# A nanobody against a Thioglobus thioredoxin

The target is a thioredoxin from *Candidatus* Thioglobus sp., a member of a family of small thiol–disulfide exchange proteins. The site comprises helical residues 52–54, loop residues 55 and 57, and a strand–loop–strand segment spanning residues 65–75.

Target sequence: MIKKIVKLSSASCSPCKQYEPIFNSFKSELESLGWTIEILDVTEDRGGAYAQKYGVRGVPATLIIEEGKDPVVKMGVVNSVSDLLDS

Starting nanobody (113 residues): EVQLVESGGGVVQPGGSLRLSCVASRILLRDYPVAWYRQTPGNQRDWLATILIDGDTRYADSVKGRFTVSRDNAKNTVYLQMNSLRPEDTALYYCRDKMRGYWGQGTLVTVSS

Residues are numbered sequentially along each chain, without an antibody numbering scheme. All structures are computed, and each replacement's effect is inferred from predictions rather than measured.

Initially, the binder's CDR2 lies against target Lys53 and Tyr54, while its framework and CDR3 meet target Asp70 and Pro71. Each round alters the running best and is compared with it.

## CDR2 and CDR1 along target residues 52–57

Round 1 introduces Leu52→Arg in CDR2, and predicted affinity decreases sharply. The leucine rests against target Lys53 and Tyr54, whereas the arginine variant cannot be placed reliably. A positive charge beside the lysine is a plausible cause.

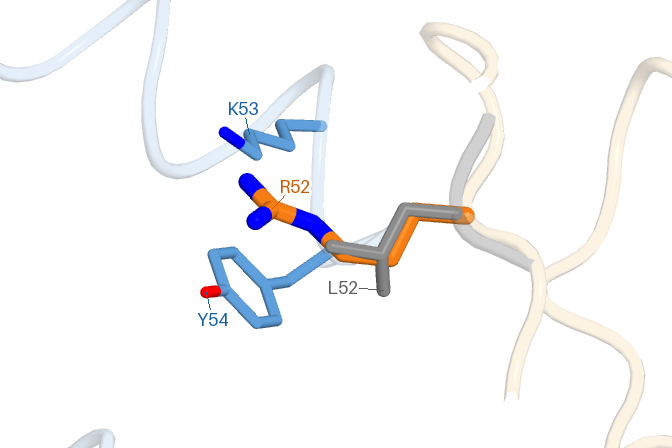
Leu52→Arg, overlaid on the earlier pose near target Lys53 and Tyr54, with the old side chain gray, the new one orange and target residues blue. The close-ups each come from a single predicted structure, whose polar contacts are dashed; some don't hold up in repeat predictions, and the text doesn't count them.

In round 2, Tyr32→Phe in CDR1 ranks better and becomes the running best. Both rings only graze target Arg57, so the contacts do not explain why removing the hydroxyl helps.

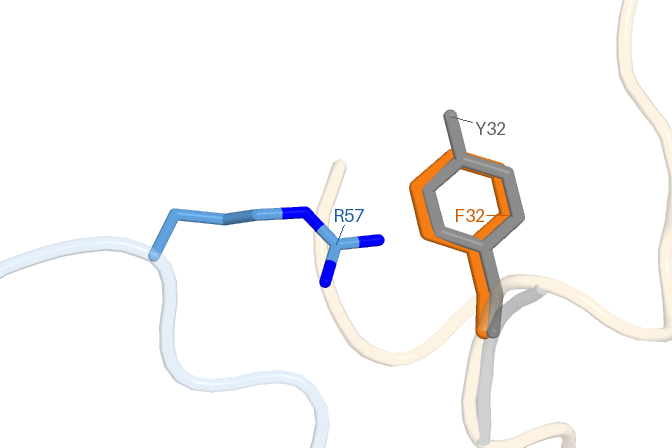
Tyr32→Phe with target Arg57.

Round 3 combines Ile53→Thr + Arg58→Met in CDR2; predicted binding is improved, and both are carried forward. Thr53 keeps the backbone-to-backbone hydrogen bond with target Lys53 and adds hydrogen bonds to the backbone of target Gln52 and Lys53. Met58 gives up a hydrogen bond to target Tyr54 but stays against Pro71 and removes a positive charge near Lys53. Binder Phe32 also settles against target Gly55 and Arg57. Either replacement could account for the gain.

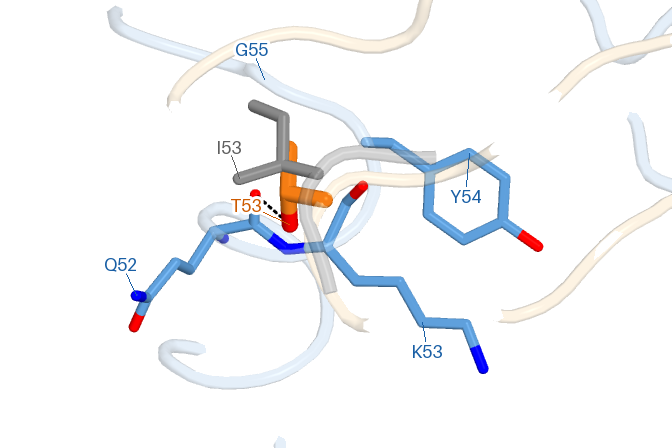
Ile53→Thr with target Gln52, Lys53, Tyr54 and Gly55.

With Asp54→Thr + Tyr59→Asn, both in CDR2, round 4 ranks worse. Thr54 still touches target Lys53 but cannot form the aspartate's salt bridge, while position 59 remains marginal to target Gly68. The lost charge pair may matter, although the replacements are not separated.

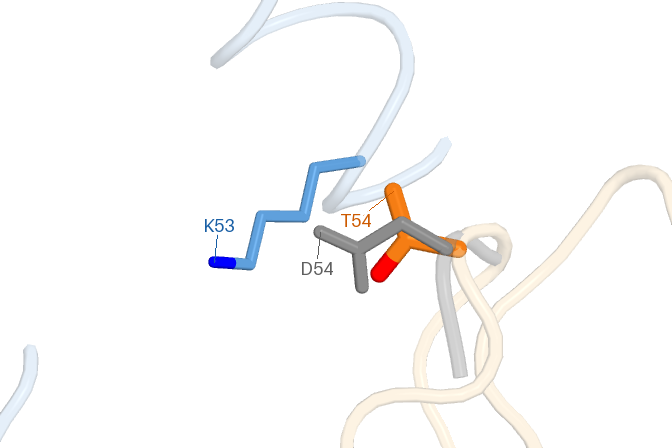
Asp54→Thr with target Lys53.

Asp56→Trp, the CDR2 replacement of round 5, is expected to reduce affinity greatly. Tryptophan retains contact with target Lys53 without the salt bridge, and binder Phe32 leaves target Gly55. A bulky neutral ring appears to be a poor substitute for a carboxylate beside this lysine.

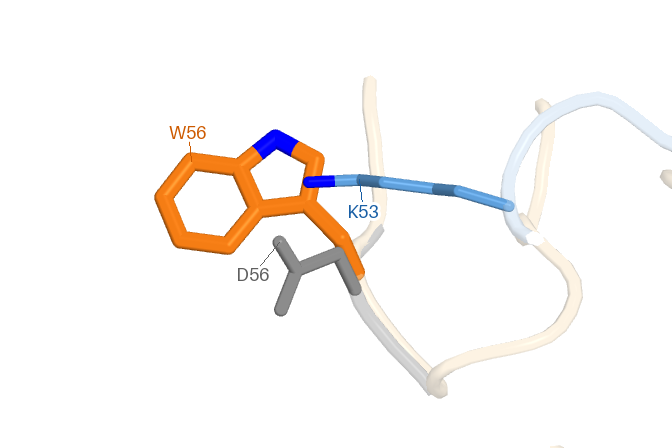
Asp56→Trp with target Lys53.

Round 6 pairs Phe32→Gly + Leu52→Ile, and predicted binding is weaker. Isoleucine meets target Lys53 and Tyr54 as leucine does, but glycine has no ring to lay against target Gly55 and Arg57. Binder Met99, in CDR3, trades target Val73 for Arg57. Losing the ring is a likely cost, though isoleucine's branching may contribute.

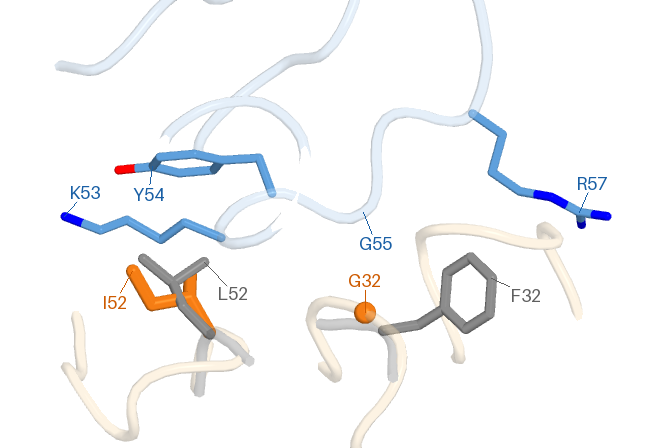
Phe32→Gly + Leu52→Ile with target Lys53, Tyr54, Gly55 and Arg57.

For Asp31→Leu + Leu52→Tyr in round 7, predicted binding is strongly reduced. Position 31 in CDR1, already peripheral, loses steady contact. Tyr52 still lies against target Lys53 and Tyr54, but binder Phe32 leaves target Gly55 and Arg57, and binder Thr50 loses its hydrogen bond to target Asp70. Either replacement might disturb the seating of the loops.

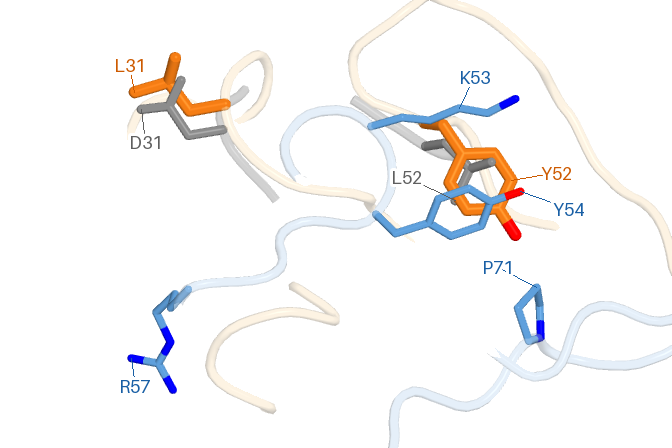
Asp31→Leu + Leu52→Tyr with target Lys53, Tyr54, Arg57 and Pro71.

Round 8 tests Leu52→Met alone, which ranks worse. Methionine keeps leucine's partners and also reaches target Pro71, so the contacts do not explain the decline. Its flexibility may make it costlier to hold in place.

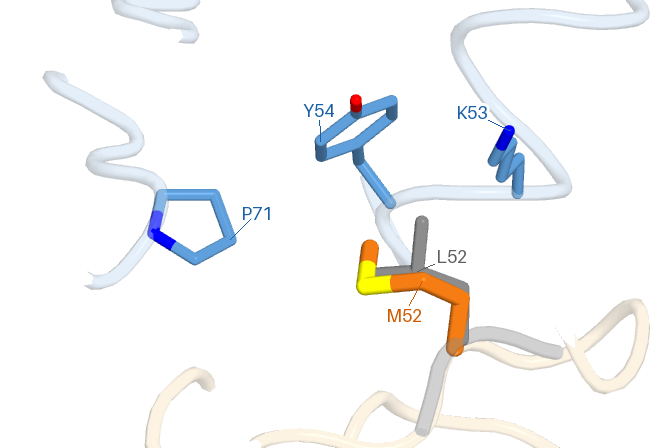
Leu52→Met with target Lys53, Tyr54 and Pro71.

In round 9, Leu52→Phe + Asp54→Asn is expected to enhance affinity, and the pair joins the running best. Phe52 spans target Lys53, Tyr54 and Pro71, while Asn54 touches Lys53 without a salt bridge. Framework Tyr37 and Trp47 gain close contact with target Asp70 and Pro71, respectively, as binder Thr50 releases both. A rigid, nonpolar ring may suit this patch, but neither replacement is isolated. The salt bridge from position 54 is evidently dispensable in this combination.

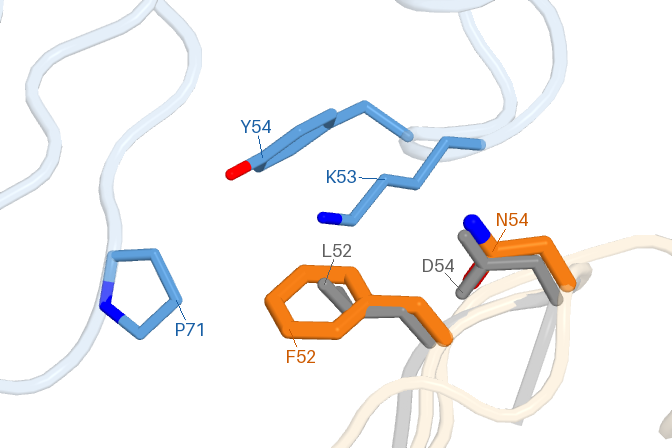
Leu52→Phe + Asp54→Asn with target Lys53, Tyr54 and Pro71.

Round 10 makes the CDR1 replacement Pro33→His, and predicted affinity decreases substantially. Histidine touches target Tyr54 as proline does, but neighboring binder Phe32 loses target Gly55. Proline's compact, constrained ring may help position the loop.

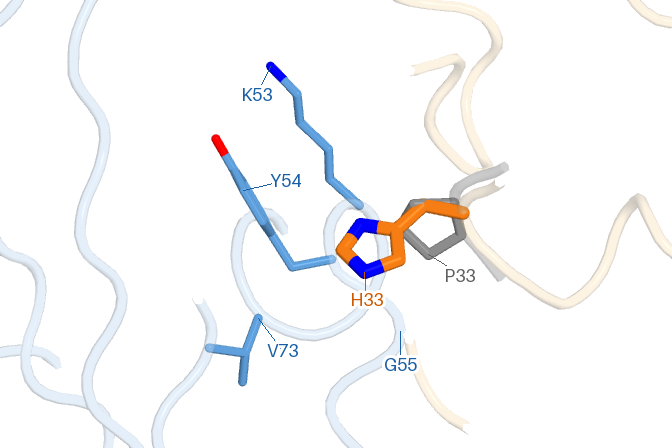
Pro33→His with target Lys53, Tyr54, Gly55 and Val73.

## The end of CDR2 beside the target's 67–71 loop

Met58→Asn ranks far worse in round 11. Asparagine hydrogen-bonds to the backbone of target Glu66, Gly68 and Lys69 but abandons Pro71. Nonpolar contact with the proline seems worth more than these bonds, which must compete with water.

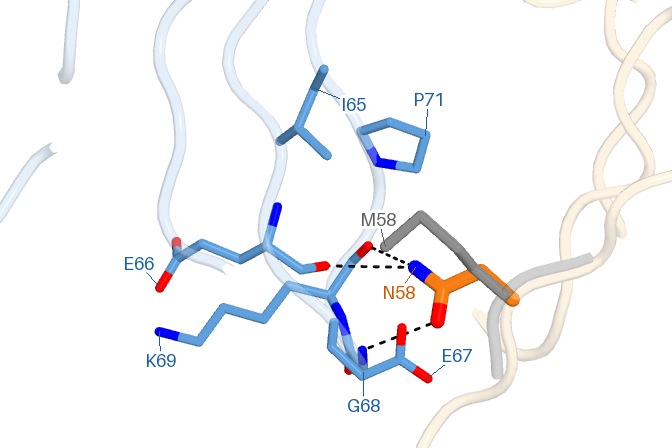
Met58→Asn with target Ile65, Glu66, Glu67, Gly68, Lys69 and Pro71.

After Tyr59→Phe in round 12, predicted binding is essentially unchanged, and the running best keeps tyrosine. Either ring only brushes target Gly68, consistent with a hydroxyl that contributes little.

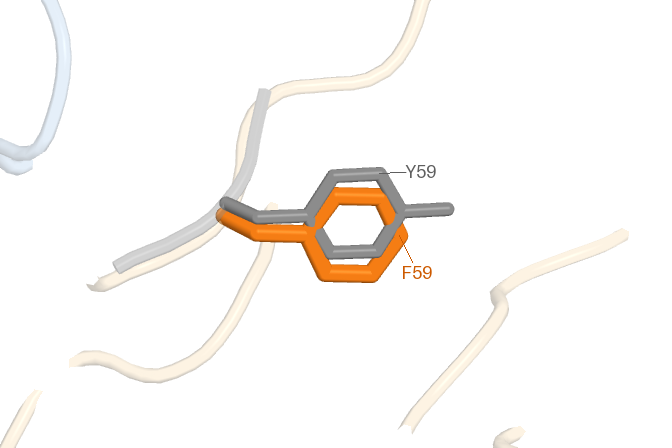
Tyr59→Phe, with no target residue close enough to be drawn.

## The CDR loops around target Lys53 and Tyr54

Round 13 applies Phe32→Tyr + Pro33→Leu, and predicted binding is much weaker. The original pair covers target Tyr54, Gly55 and Arg57; the variant has no dependable modelled position. Tyrosine ranks below phenylalanine in round 2, and histidine below proline in round 10, so both replacements may contribute.

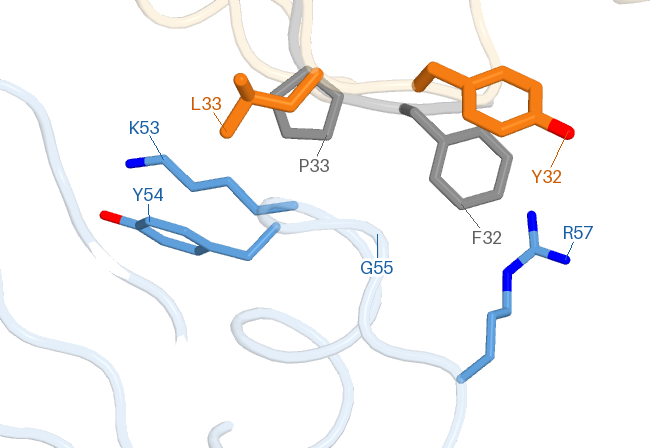
Phe32→Tyr + Pro33→Leu, overlaid on the earlier pose near target Lys53, Tyr54, Gly55 and Arg57.

With Phe52→Gly in round 14, predicted affinity decreases steeply. The ring bridging target Lys53, Tyr54 and Pro71 is gone, and the binder's placement becomes uncertain. This side chain probably anchors the interface, although glycine could also loosen CDR2.

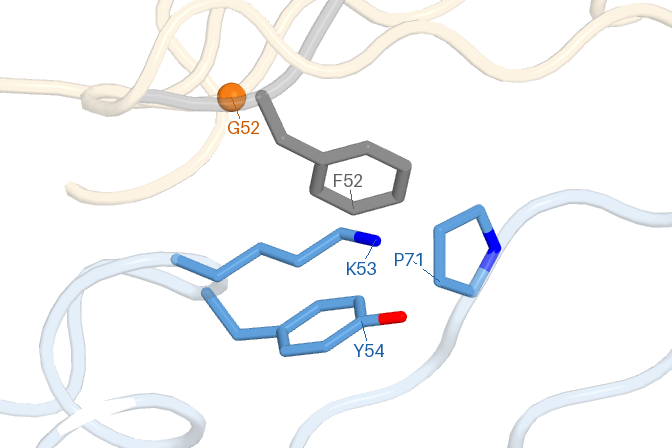
Phe52→Gly with target Lys53, Tyr54 and Pro71.

Round 15, Phe52→Leu + Asp56→Lys, ranks far worse. The model finds no convincing arrangement for the complex. Leucine is accommodated in earlier designs, so suspicion falls on Lys56, which puts a like charge in place of the salt bridge to target Lys53. The pairing leaves this unproven.

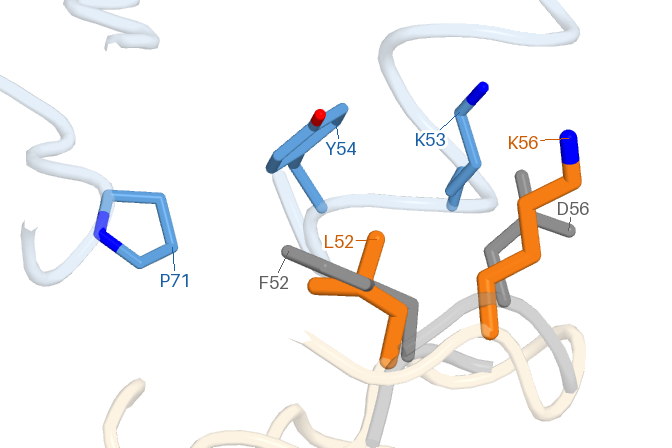
Phe52→Leu + Asp56→Lys with target Lys53, Tyr54 and Pro71.

Phe52→Asp + Met99→Val, in round 16, is expected to reduce affinity markedly. Asp52 forms a salt bridge with target Lys53 but leaves Tyr54 and Pro71. The shorter Val99 keeps target Gly55 while losing Val73 and Met75, and binder Phe32 disengages. The new charge pair apparently cannot offset the combined loss of nonpolar contact.

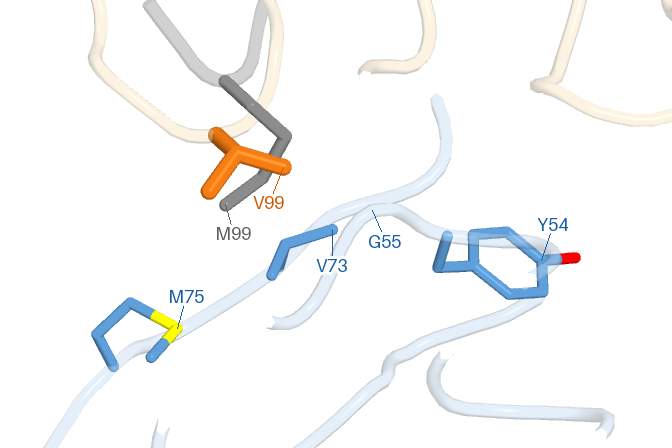
Met99→Val with target Tyr54, Gly55, Val73 and Met75.

## Binder position 58 and the target's strand–loop segment

In round 17, Met58→Trp ranks worse. Tryptophan lies against target Ile2, Ile65, Glu66 and Glu67 instead of Pro71, and framework Lys64 loses its salt bridge to target Glu67. As with asparagine, leaving the proline may outweigh the new contacts.

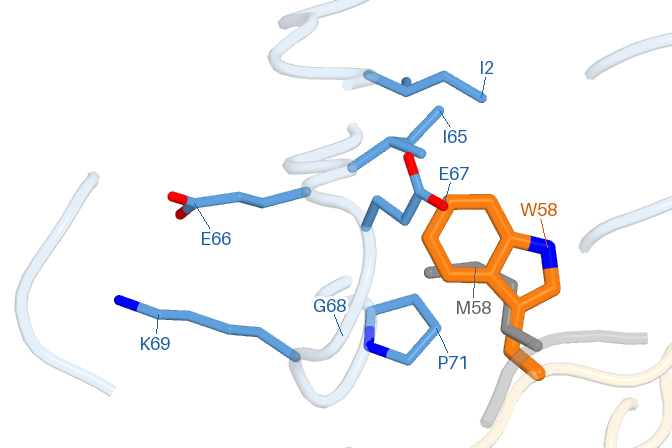
Met58→Trp with target Ile2, Ile65, Glu66, Glu67 and Pro71.

## The assembled interface

The best design overall comes from round 9 and carries Tyr32→Phe + Leu52→Phe + Ile53→Thr + Asp54→Asn + Arg58→Met. It ranks far better than the start, and its interface is predicted with confidence.

Final nanobody: EVQLVESGGGVVQPGGSLRLSCVASRILLRDFPVAWYRQTPGNQRDWLATIFTNGDTMYADSVKGRFTVSRDNAKNTVYLQMNSLRPEDTALYYCRDKMRGYWGQGTLVTVSS

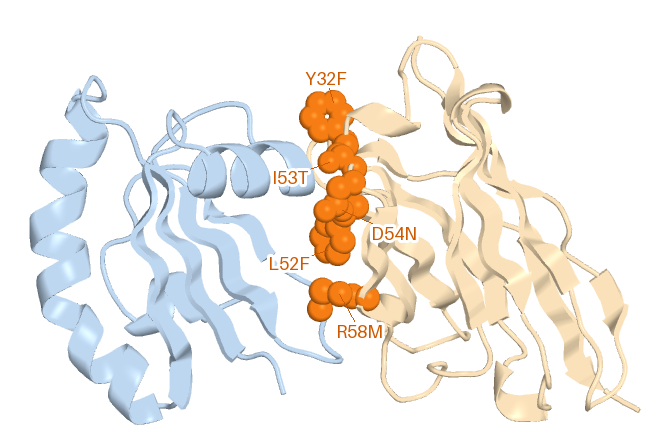
The final complex, with the target pale blue, the binder pale orange and side chains that differ from the start as orange spheres.

The predictions favor well-fitted nonpolar side chains around target Tyr54 and Pro71: phenylalanine at binder position 52, proline at 33 and methionine at 58. Binder Phe32 covers target Gly55 and Arg57, and Met99 extends to target Val73 and Met75. Beside target Lys53, the favored arrangement is an acidic residue at 56 and a small hydrogen-bonding threonine at 53, while 54 can be neutral. Binder Tyr37, Trp47 and Lys98 engage target Asp70, and Lys64 pairs with target Glu67, although these positions are never varied.

The predictions argue against positive charges near target Lys53, removing the ring at binder position 52, enlarging Pro33, and replacements at 58 that abandon target Pro71. Added hydrogen bonds or salt bridges do not rescue the variants that give up this nonpolar core.